# A minibinder for a glucose-subfamily PTS IIA component

The starting design is a 76-residue helical minibinder that rests a loop and its second and third helices against the target, the IIA component of a glucose-subfamily phosphotransferase system (PTS) from Atopobiaceae.

Target sequence: MGFISNLLERSKAPERPAALDVEPGENIVLAPVSGRVEGVETLPDPVFAGEVMGRTLAIWPSEGRLFSPVSGTVVSAMPHAVGIAGDDGVEVLIHVGIDTVEMAGDGFTLFAGKGDHVRAGEPLMCFDREKIQAAGHHDVIMTIVTNSDEYPEAAVVATDTVTAGSAGIKTK

Starting design: MYKKISKKKLKKAIIKQLEELKKKFPFLASWVKAEIKRVRKLKDHEEIEKMLSDIKRAGFQLGVDLEELVRKELGI

Here is the predicted structure of the unmutated complex.
Amino acid sequence: MGFISNLLERSKAPERPAALDVEPGENIVLAPVSGRVEGVETLPDPVFAGEVMGRTLAIWPSEGRLFSPVSGTVVSAMPHAVGIAGDDGVEVLIHVGIDTVEMAGDGFTLFAGKGDHVRAGEPLMCFDREKIQAAGHHDVIMTIVTNSDEYPEAAVVATDTVTAGSAGIKTK
Amino acid sequence: MYKKISKKKLKKAIIKQLEELKKKFPFLASWVKAEIKRVRKLKDHEEIEKMLSDIKRAGFQLGVDLEELVRKELGI
């Protein structure tokens, strides 16, 4: 009994995922998570729904592993949000959930920090979807091109169900 | 409450706090530049207060209470 019970309880331990084997296309921001793409207008927050901070890919995740959508330098790392200055000049914010700042990092494990260079497909964090939902928050992932004024043709190309590392936003 | 504050003072306070947000989050520099340009064009309190409400939500998601900072700047 004890050994079977221990195996079941261990399923919640956060492990650093292996990096995705991706060759990101020119001017592509990858989907950082696997899940269901929905239009931003359906988001239950007017700032995200209105794309106030820039062109936004919204994915309702099917699992709690998050990978870098671009190659670049991490310029900000909060438990629930990572800002990356892409090597090609695109600036990206990946924000996990809505109002999840209130969780103060509970349920989040970061693998990258400010100043790190990351490659597209490198793991950035794990997040506990059950803890986010139990705290009363939505777990939708926003991937935002924060310098969208420099990329006026930026467009979400992901549709329906996506796997992390597939094309998310085409910037040019 | 903002109705008793001149539009010019309210805009100036918002712009100051947008500049501070850019310092804290450099990846927002382009967005902040666009928002400063937008607030300068707004003509009535309703538009300015709506804009403040929008940027307050963005700041909150990043752990910053922009409206509190604007109120402190205005002494309210």
């Amino acid at each position: 009994m004890g050994f079977i019970s221990n195996l079941l309880e261990r399923s919640k331990a956060p492990e650093r995922p292996a990096a995705l084997d991706v060759e990101p296309g020119e001017n592509i921001v990858l989907a950082p998570v696997s899940g269901r793409v929905e239009g931003v207008e359906t988001l239950p927050d007017p700032v995200f729904a209105g794309e106030v901070m820039g062109r936004t890919l919204a994915i309702w995740p099917s699992e709690g592993r998050l990978f870098s959508p671009v190659s670049g330098t991490v310029v900000s790392a909060m438990p629930h949000a990572v800002g990356i200055a892409g090597d090609d000049g695109v600036e990206v914010l990946i924000h996990v959930g809505i109002d999840t700042v209130e969780m103060a990092g509970d349920g989040f494990t970061l693998f990258a920090g400010k100043g790190d260079h990351v490659r597209a497909g490198e793991p950035l964090m794990c997040f506990d979807r059950e803890k986010i939902q139990a705290a009363g928050h939505h777990d939708v992932i926003m991937t935002i091109v924060t310098n969208s004024d420099e990329y006026p043709e930026a467009a979400v190309v992901a549709t329906d169900t996506v796997t992390a590392g597939s094309a998310g936003i085409k910037t040019k | 409450m903002y109705k008793k504050i001149s539009k010019k003072k309210l805009k100036k306070a918002i712009i100051k706090q947008l500049e501070e947000l850019k310092k804290k989050f450099p990846f927002l520099a382009s967005w902040v530049k666009a928002e400063i340009k937008r607030v300068r064009k707004l003509k009535d309190h309703e538009e300015i207060e709506k804009m403040l409400s929008d940027i307050k939500r963005a700041g909150f998601q990043l752990g910053v209470d922009l409206e509190e900072l604007v109120r402190k700047e205005l002494g309210i």

In the binder's loop, Phe25 meets target Met78, and Phe27 lies on target Val75, Ser76, Gly83 and Leu93. From the second helix, Trp31 covers target Val52 and Met53. On the third, Arg57 forms salt bridges with target Asp45 and Asp99, Phe60 rests on target Val101 and its neighbours, and Gln61 reaches target Phe48, His80, His95 and Asp99.

All structures and effects on binding here come from computation, not experiment. Each design is compared with the parent sequence, the best one up to that point.

## The loop and its flanking contacts

Q: What do the replacements F27N, F60L and Q61P do together?

A: They make binding far less likely, by the model. No reliable bound arrangement emerges. Two aromatic rings are gone, and proline may distort the third helix where its backbone bonds to target His80 and His95, but the effects cannot be separated.

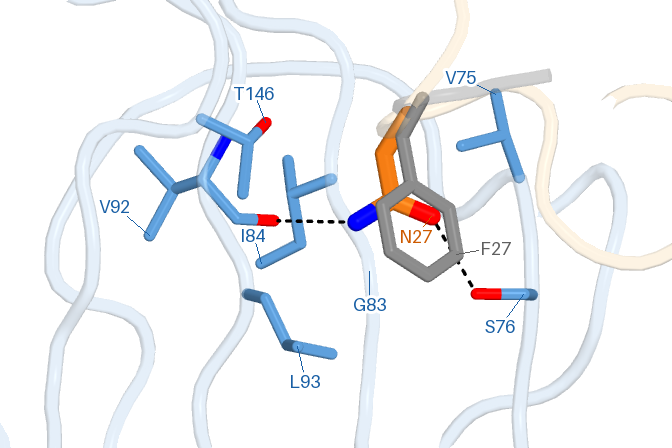
F27N near target Val75, Ser76 and Leu93, with the old side chain gray, the new one orange and target residues blue. Only one of the repeated predictions is pictured each time, with dashes for its possible hydrogen bonds; the text counts only contacts that most of the models share.

Q: What about F27M alone?

A: This is a better predicted binder and becomes the parent sequence. Met27 keeps the ring's packing partners and the backbone hydrogen bond to target Thr146, while binder Pro26 now touches target Val75. A flexible, nonpolar side chain may let the loop settle more closely.

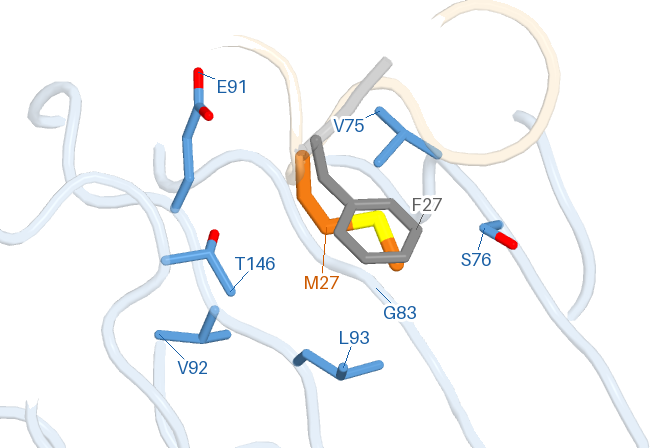
F27M beside target Val75, Ser76, Gly83 and Leu93.

Q: How does the design with M27F, S30K and S53D fare?

A: It is a much poorer predicted binder. Lys30 trades serine's hydrogen bond to target Asp149 for a salt bridge to target Glu150, Pro26 leaves target Val75, and Asp53 makes no lasting contact. These modest shifts do not explain so large a drop.

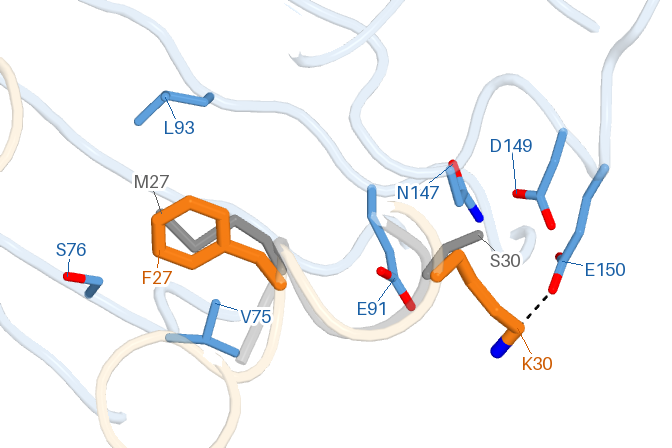
M27F and S30K with target Val75, Leu93, Asn147 and Glu150.

Q: What follows from P26F, Q61M and L62D?

A: The combination is expected to hurt badly, and the model cannot place the binder with confidence. Methionine lacks Gln61's hydrogen-bonding amide, and aspartate puts a charge where Leu62 lay against target Leu93. Either could contribute, as could replacing the loop's rigid proline.

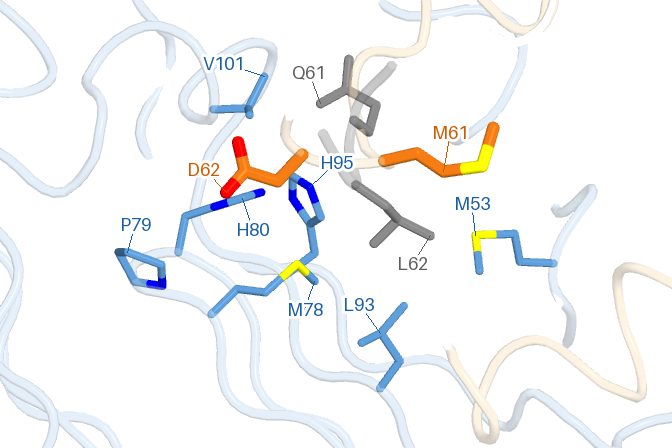
Q61M and L62D near target Met78, His80, Leu93 and His95.

Q: And from F25P, P26L and W31H?

A: By the model, this design is much less likely to bind. Phe25's contact with target Met78 disappears, and Met27 loses target Ser76, Leu93 and Thr146. His31 keeps tryptophan's hydrogen bond to the backbone of target Val52 but no longer packs against that residue. The loop appears to have slipped.

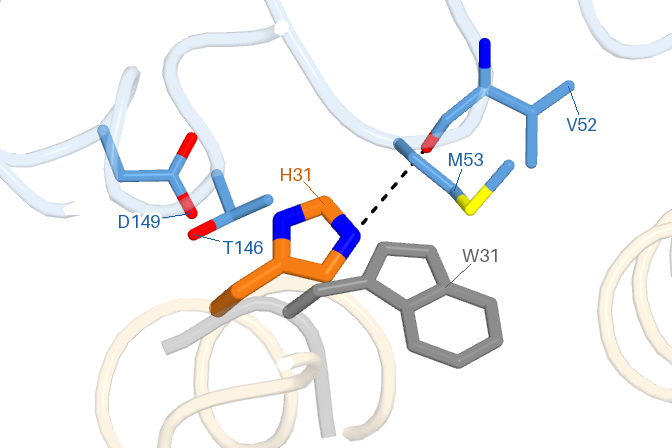
W31H beside target Val52 and Met53.

## The helical face and the loop beside it

Q: How do W31S, R57V and F60Y compare with the parent sequence?

A: They give a far poorer predicted binder. Ser31 only grazes the nonpolar patch that tryptophan covered, and Val57 cannot form arginine's salt bridges. Tyr60 keeps its packing and adds a hydrogen bond to target Glu102, so the other two replacements are the likelier causes.

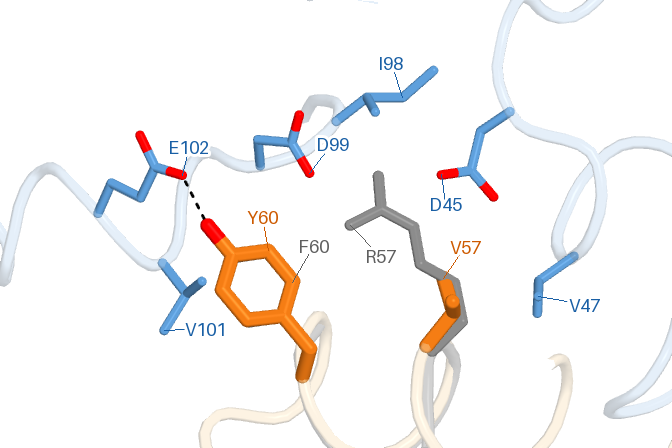
F60Y and R57V with target Asp45, Val47, Asp99 and Glu102.

Q: What does R57K do by itself?

A: Predicted binding is about the same, and the parent sequence stays. Lys57 still lies on target Val47 but loses the salt bridges to target Asp45 and Asp99. Those particular pairings seem dispensable, perhaps because lysine still offers positive charge near the acidic patch.

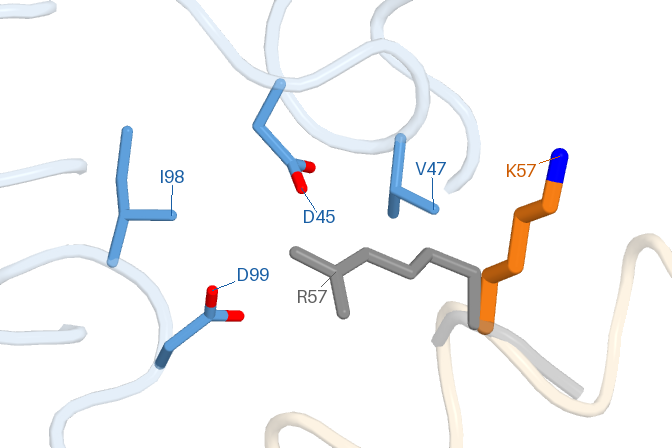
R57K near target Asp45, Val47 and Asp99.

Q: What is the effect of W31I, F60N and Q61G?

A: Binding becomes far less likely in the model. Ile31 cannot hydrogen-bond to target Val52, Asn60 merely brushes target Val101, and Gly61 retains only its backbone bonds to the target histidines. Arg57 loses its contacts too. Shrinking these side chains together probably leaves too little surface engaged.

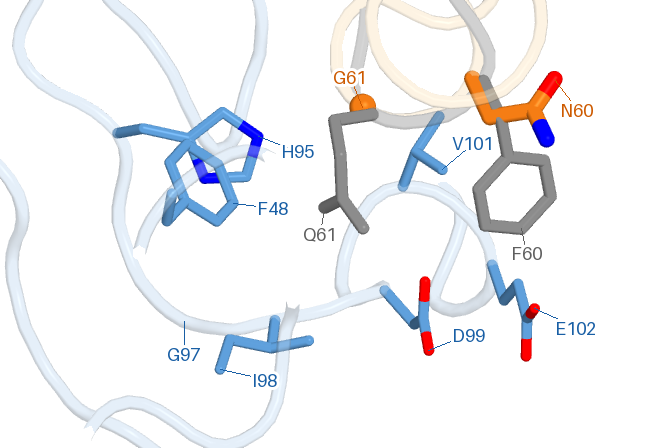
Q61G and F60N with target Phe48, His95, Asp99 and Val101.

Q: Where do M27Y, L28F and R57I lead?

A: To a much poorer predicted binder, with no dependable placement on the target. Larger rings may crowd the loop, where Leu28 touched target Thr146, and isoleucine removes a positive charge facing the target's aspartates. Neither explanation is tested alone.

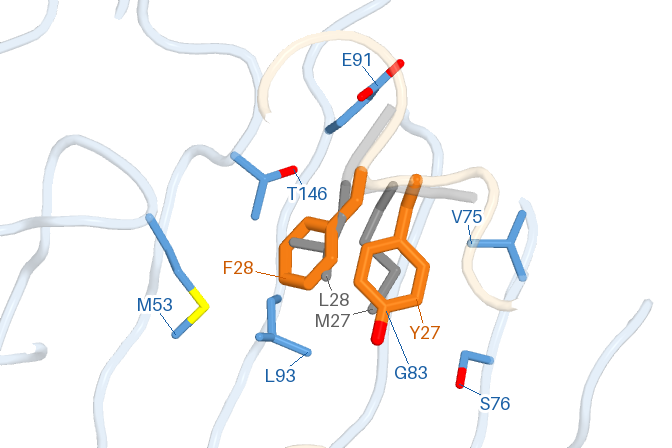
M27Y and L28F near target Met53, Val75, Leu93 and Thr146.

Q: What happens with S30K, R38K and V39A?

A: This set is expected to help, and it becomes the parent sequence. Lys30 forms salt bridges with target Glu91 and Glu150, while binder Ala34 and Asp54 meet target Asp149 and Val52. The loop gives up some contacts, including Met27's with target Leu93 and Thr146.

Lysine suits this acidic patch, and positions 38 and 39 make no lasting target contact. Still, S30K also appeared in a much poorer design, without the Glu91 bridge, so it cannot take sole credit.

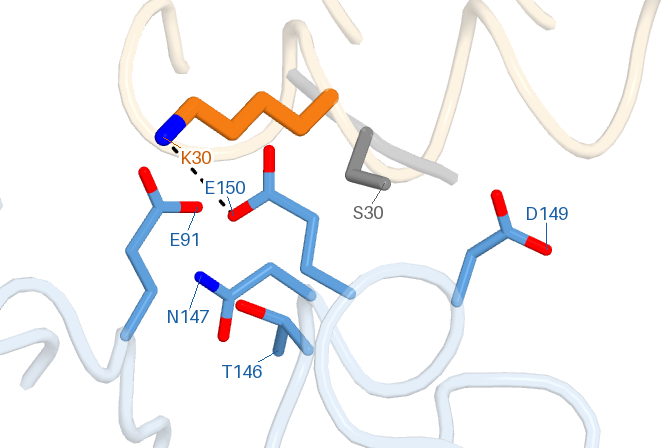
S30K among target Glu91, Asn147 and Glu150.

Q: How does the model judge M27F, E47A and R71K?

A: The design is far less likely to bind, by its estimate. Yet Phe27 regains target Ser76, Leu93 and the Thr146 hydrogen bond, and only Ala34's contact with target Asp149 is lost. Binder positions 47 and 71 lie off the interface, so the contacts leave the result unexplained.

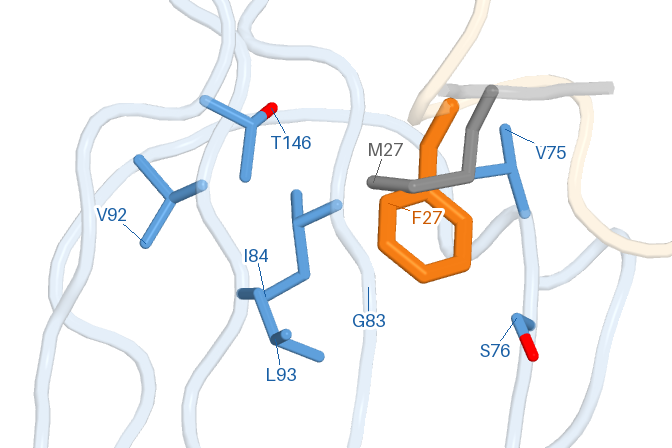
M27F with target Val75, Ser76, Leu93 and Thr146.

Q: What if M27F comes with K3S and D65P?

A: The result is a better predicted binder, and all three replacements are carried forward. Phe27 adds target Ser76 to the contacts with target Val75 and Gly83. Ser3 and Pro65 have no lasting target contact, though proline might stiffen the loop after the third helix. The mixed outcomes with Phe27 suggest that its value depends on the surrounding sequence.

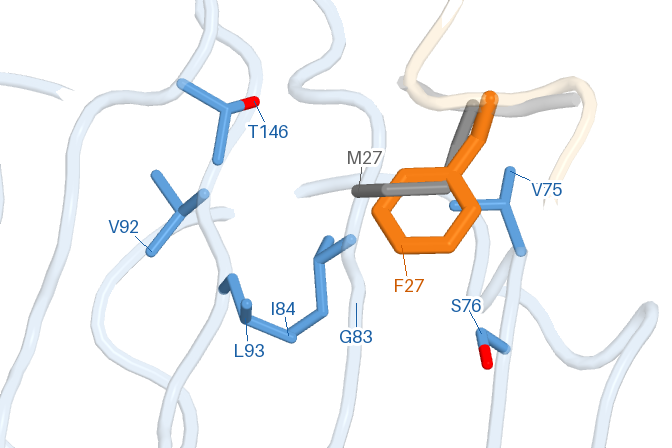
M27F beside target Val75, Ser76 and Gly83.

## Around the target's histidines and acidic loops

Q: What does Q61N do?

A: Predicted binding hardly changes, so Gln61 stays. The shorter asparagine loses the packing on target His95 and the hydrogen bonds to target Asp99. It keeps target Phe48 and the backbone bonds to target His80 and His95, which may be the more important contacts.

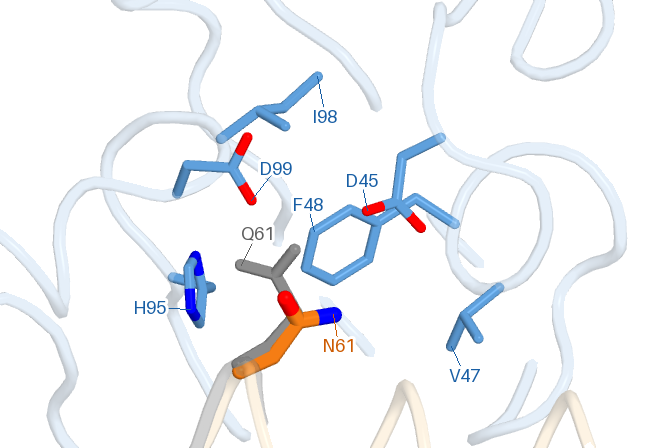
Q61N near target Phe48, His95 and Asp99.

Q: How about S3K, S53L and F60Y?

A: They are expected neither to help nor to hurt, and are not kept. Binder positions 3 and 53 stay clear of the target. Tyr60 packs as phenylalanine did and hydrogen-bonds to target Glu102, with no evident net gain.

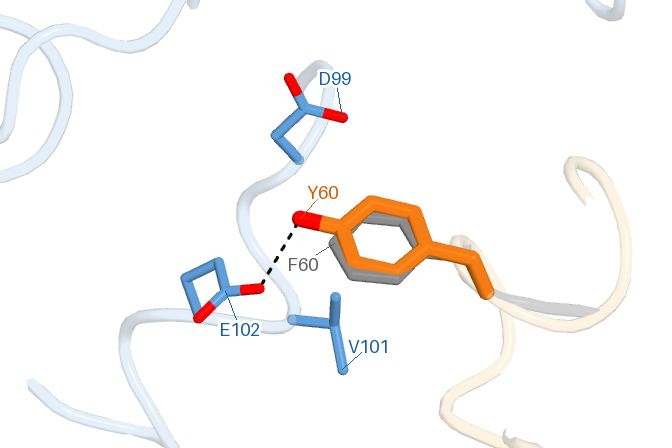
F60Y beside target Asp99, Val101 and Glu102.

Q: What comes of Q61R?

A: It makes a poorer predicted binder. Arg61 gains salt bridges to target Asp45 and Asp99 but stops packing on target His95, and binder Phe60 loses target Asp99. Since asparagine gave up the His95 packing harmlessly, arginine's bulk, or its charge next to binder Arg57, is the more plausible problem.

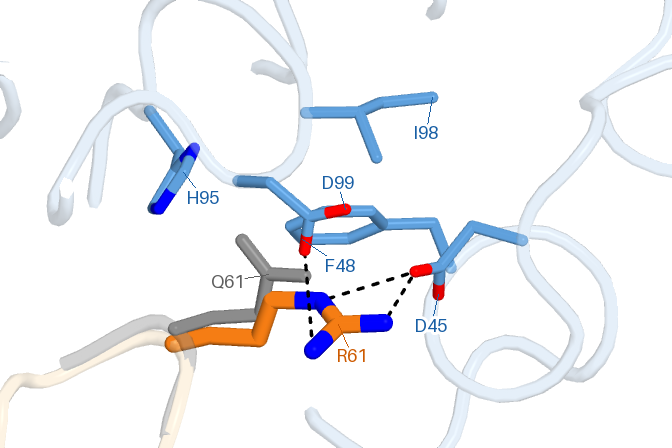
Q61R with target Asp45, Phe48, His95 and Asp99.

Q: What do F27M, A34G and R57F do together?

A: They are expected to hurt greatly. Met27 keeps the loop's packing, but Gly34 leaves target Asp149 and Phe57 loses the salt bridges. Binder Lys30, Asp54 and Leu62 also shed contacts. Glycine may loosen the second helix, and an uncharged ring may suit the target's aspartates poorly.

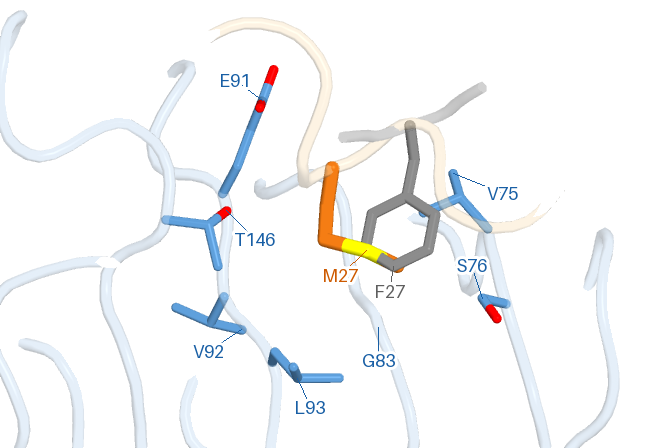
F27M near target Val75, Ser76, Gly83 and Thr146.

Q: What does F60Y do alone?

A: The design is about as likely to bind as the parent sequence, by the model, and Phe60 stays. The new hydroxyl bonds to target Glu102, and binder Gln61 gains a hydrogen bond to target Asp45. Such bonds may do little more than replace bonds to water.

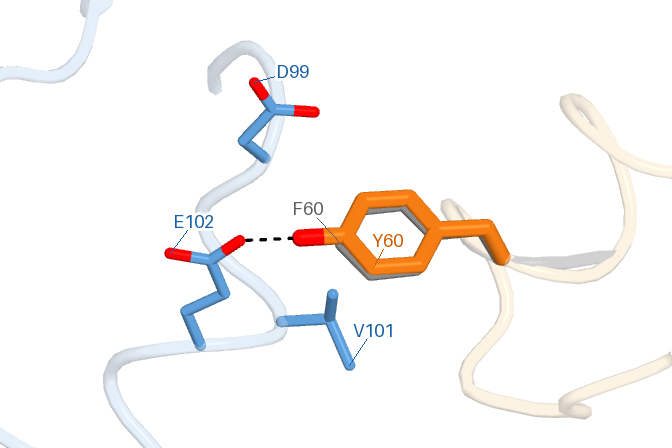
F60Y against target Asp99, Val101 and Glu102.

Q: And F60Y with S3K and Q17M?

A: Predicted binding is again essentially level, leaving the parent sequence in place. Tyr60 repeats its bond to target Glu102, while Lys3 and Met17 make no lasting target contact.

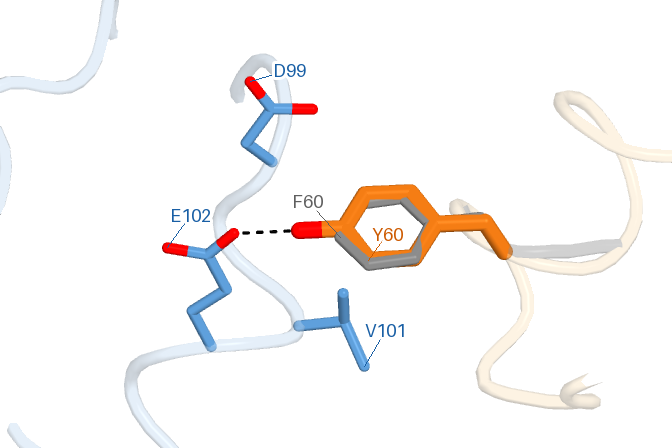
F60Y with target Asp99, Val101 and Glu102.

## The whole interface

The best design overall carries K3S, S30K, R38K, V39A and D65P, with Phe27 restored. It is a far better predicted binder than the starting design, and its interface is modelled with confidence.

Final design: MYSKISKKKLKKAIIKQLEELKKKFPFLAKWVKAEIKKARKLKDHEEIEKMLSDIKRAGFQLGVPLEELVRKELGI

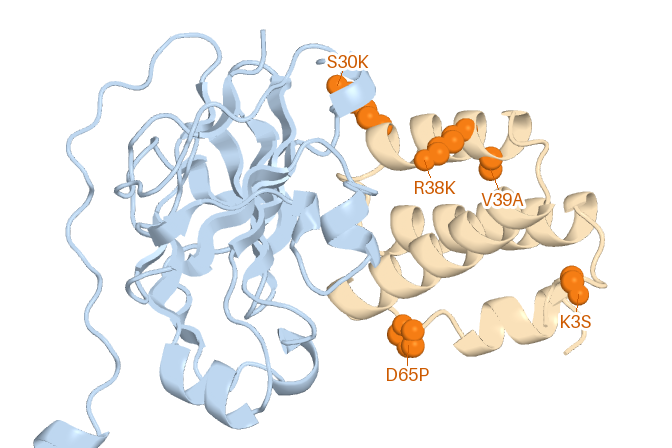
The final complex, with the target pale blue, the binder pale orange and side chains that differ from the start as orange spheres.

The predictions favor nonpolar packing bordered by positive charge. In the binder's loop, that means Phe25 on target Met78, Leu28 on target Met53 and Thr146, and phenylalanine or methionine at 27, depending on context, over target Val75 and Gly83. On the second helix, the best design has Trp31 against target Val52 and Met53, Ala34 against target Asp149, and Lys30 reaching target Glu91 and Glu150.

On the third helix, the predictions favor arginine or lysine at 57, phenylalanine or tyrosine at 60, and glutamine or asparagine at 61, with its backbone bonded to target His80 and His95. Leu62 adds nonpolar contact with target Met53.

Arginine at 61 is disfavored on its own. Smaller residues at 31 or 60, uncharged ones at 57, glycine at 34, proline or glycine at 61 and aspartate at 62 also look best avoided, though each was seen only alongside other replacements. An extra hydrogen bond or salt bridge does not by itself ensure a better predicted binder.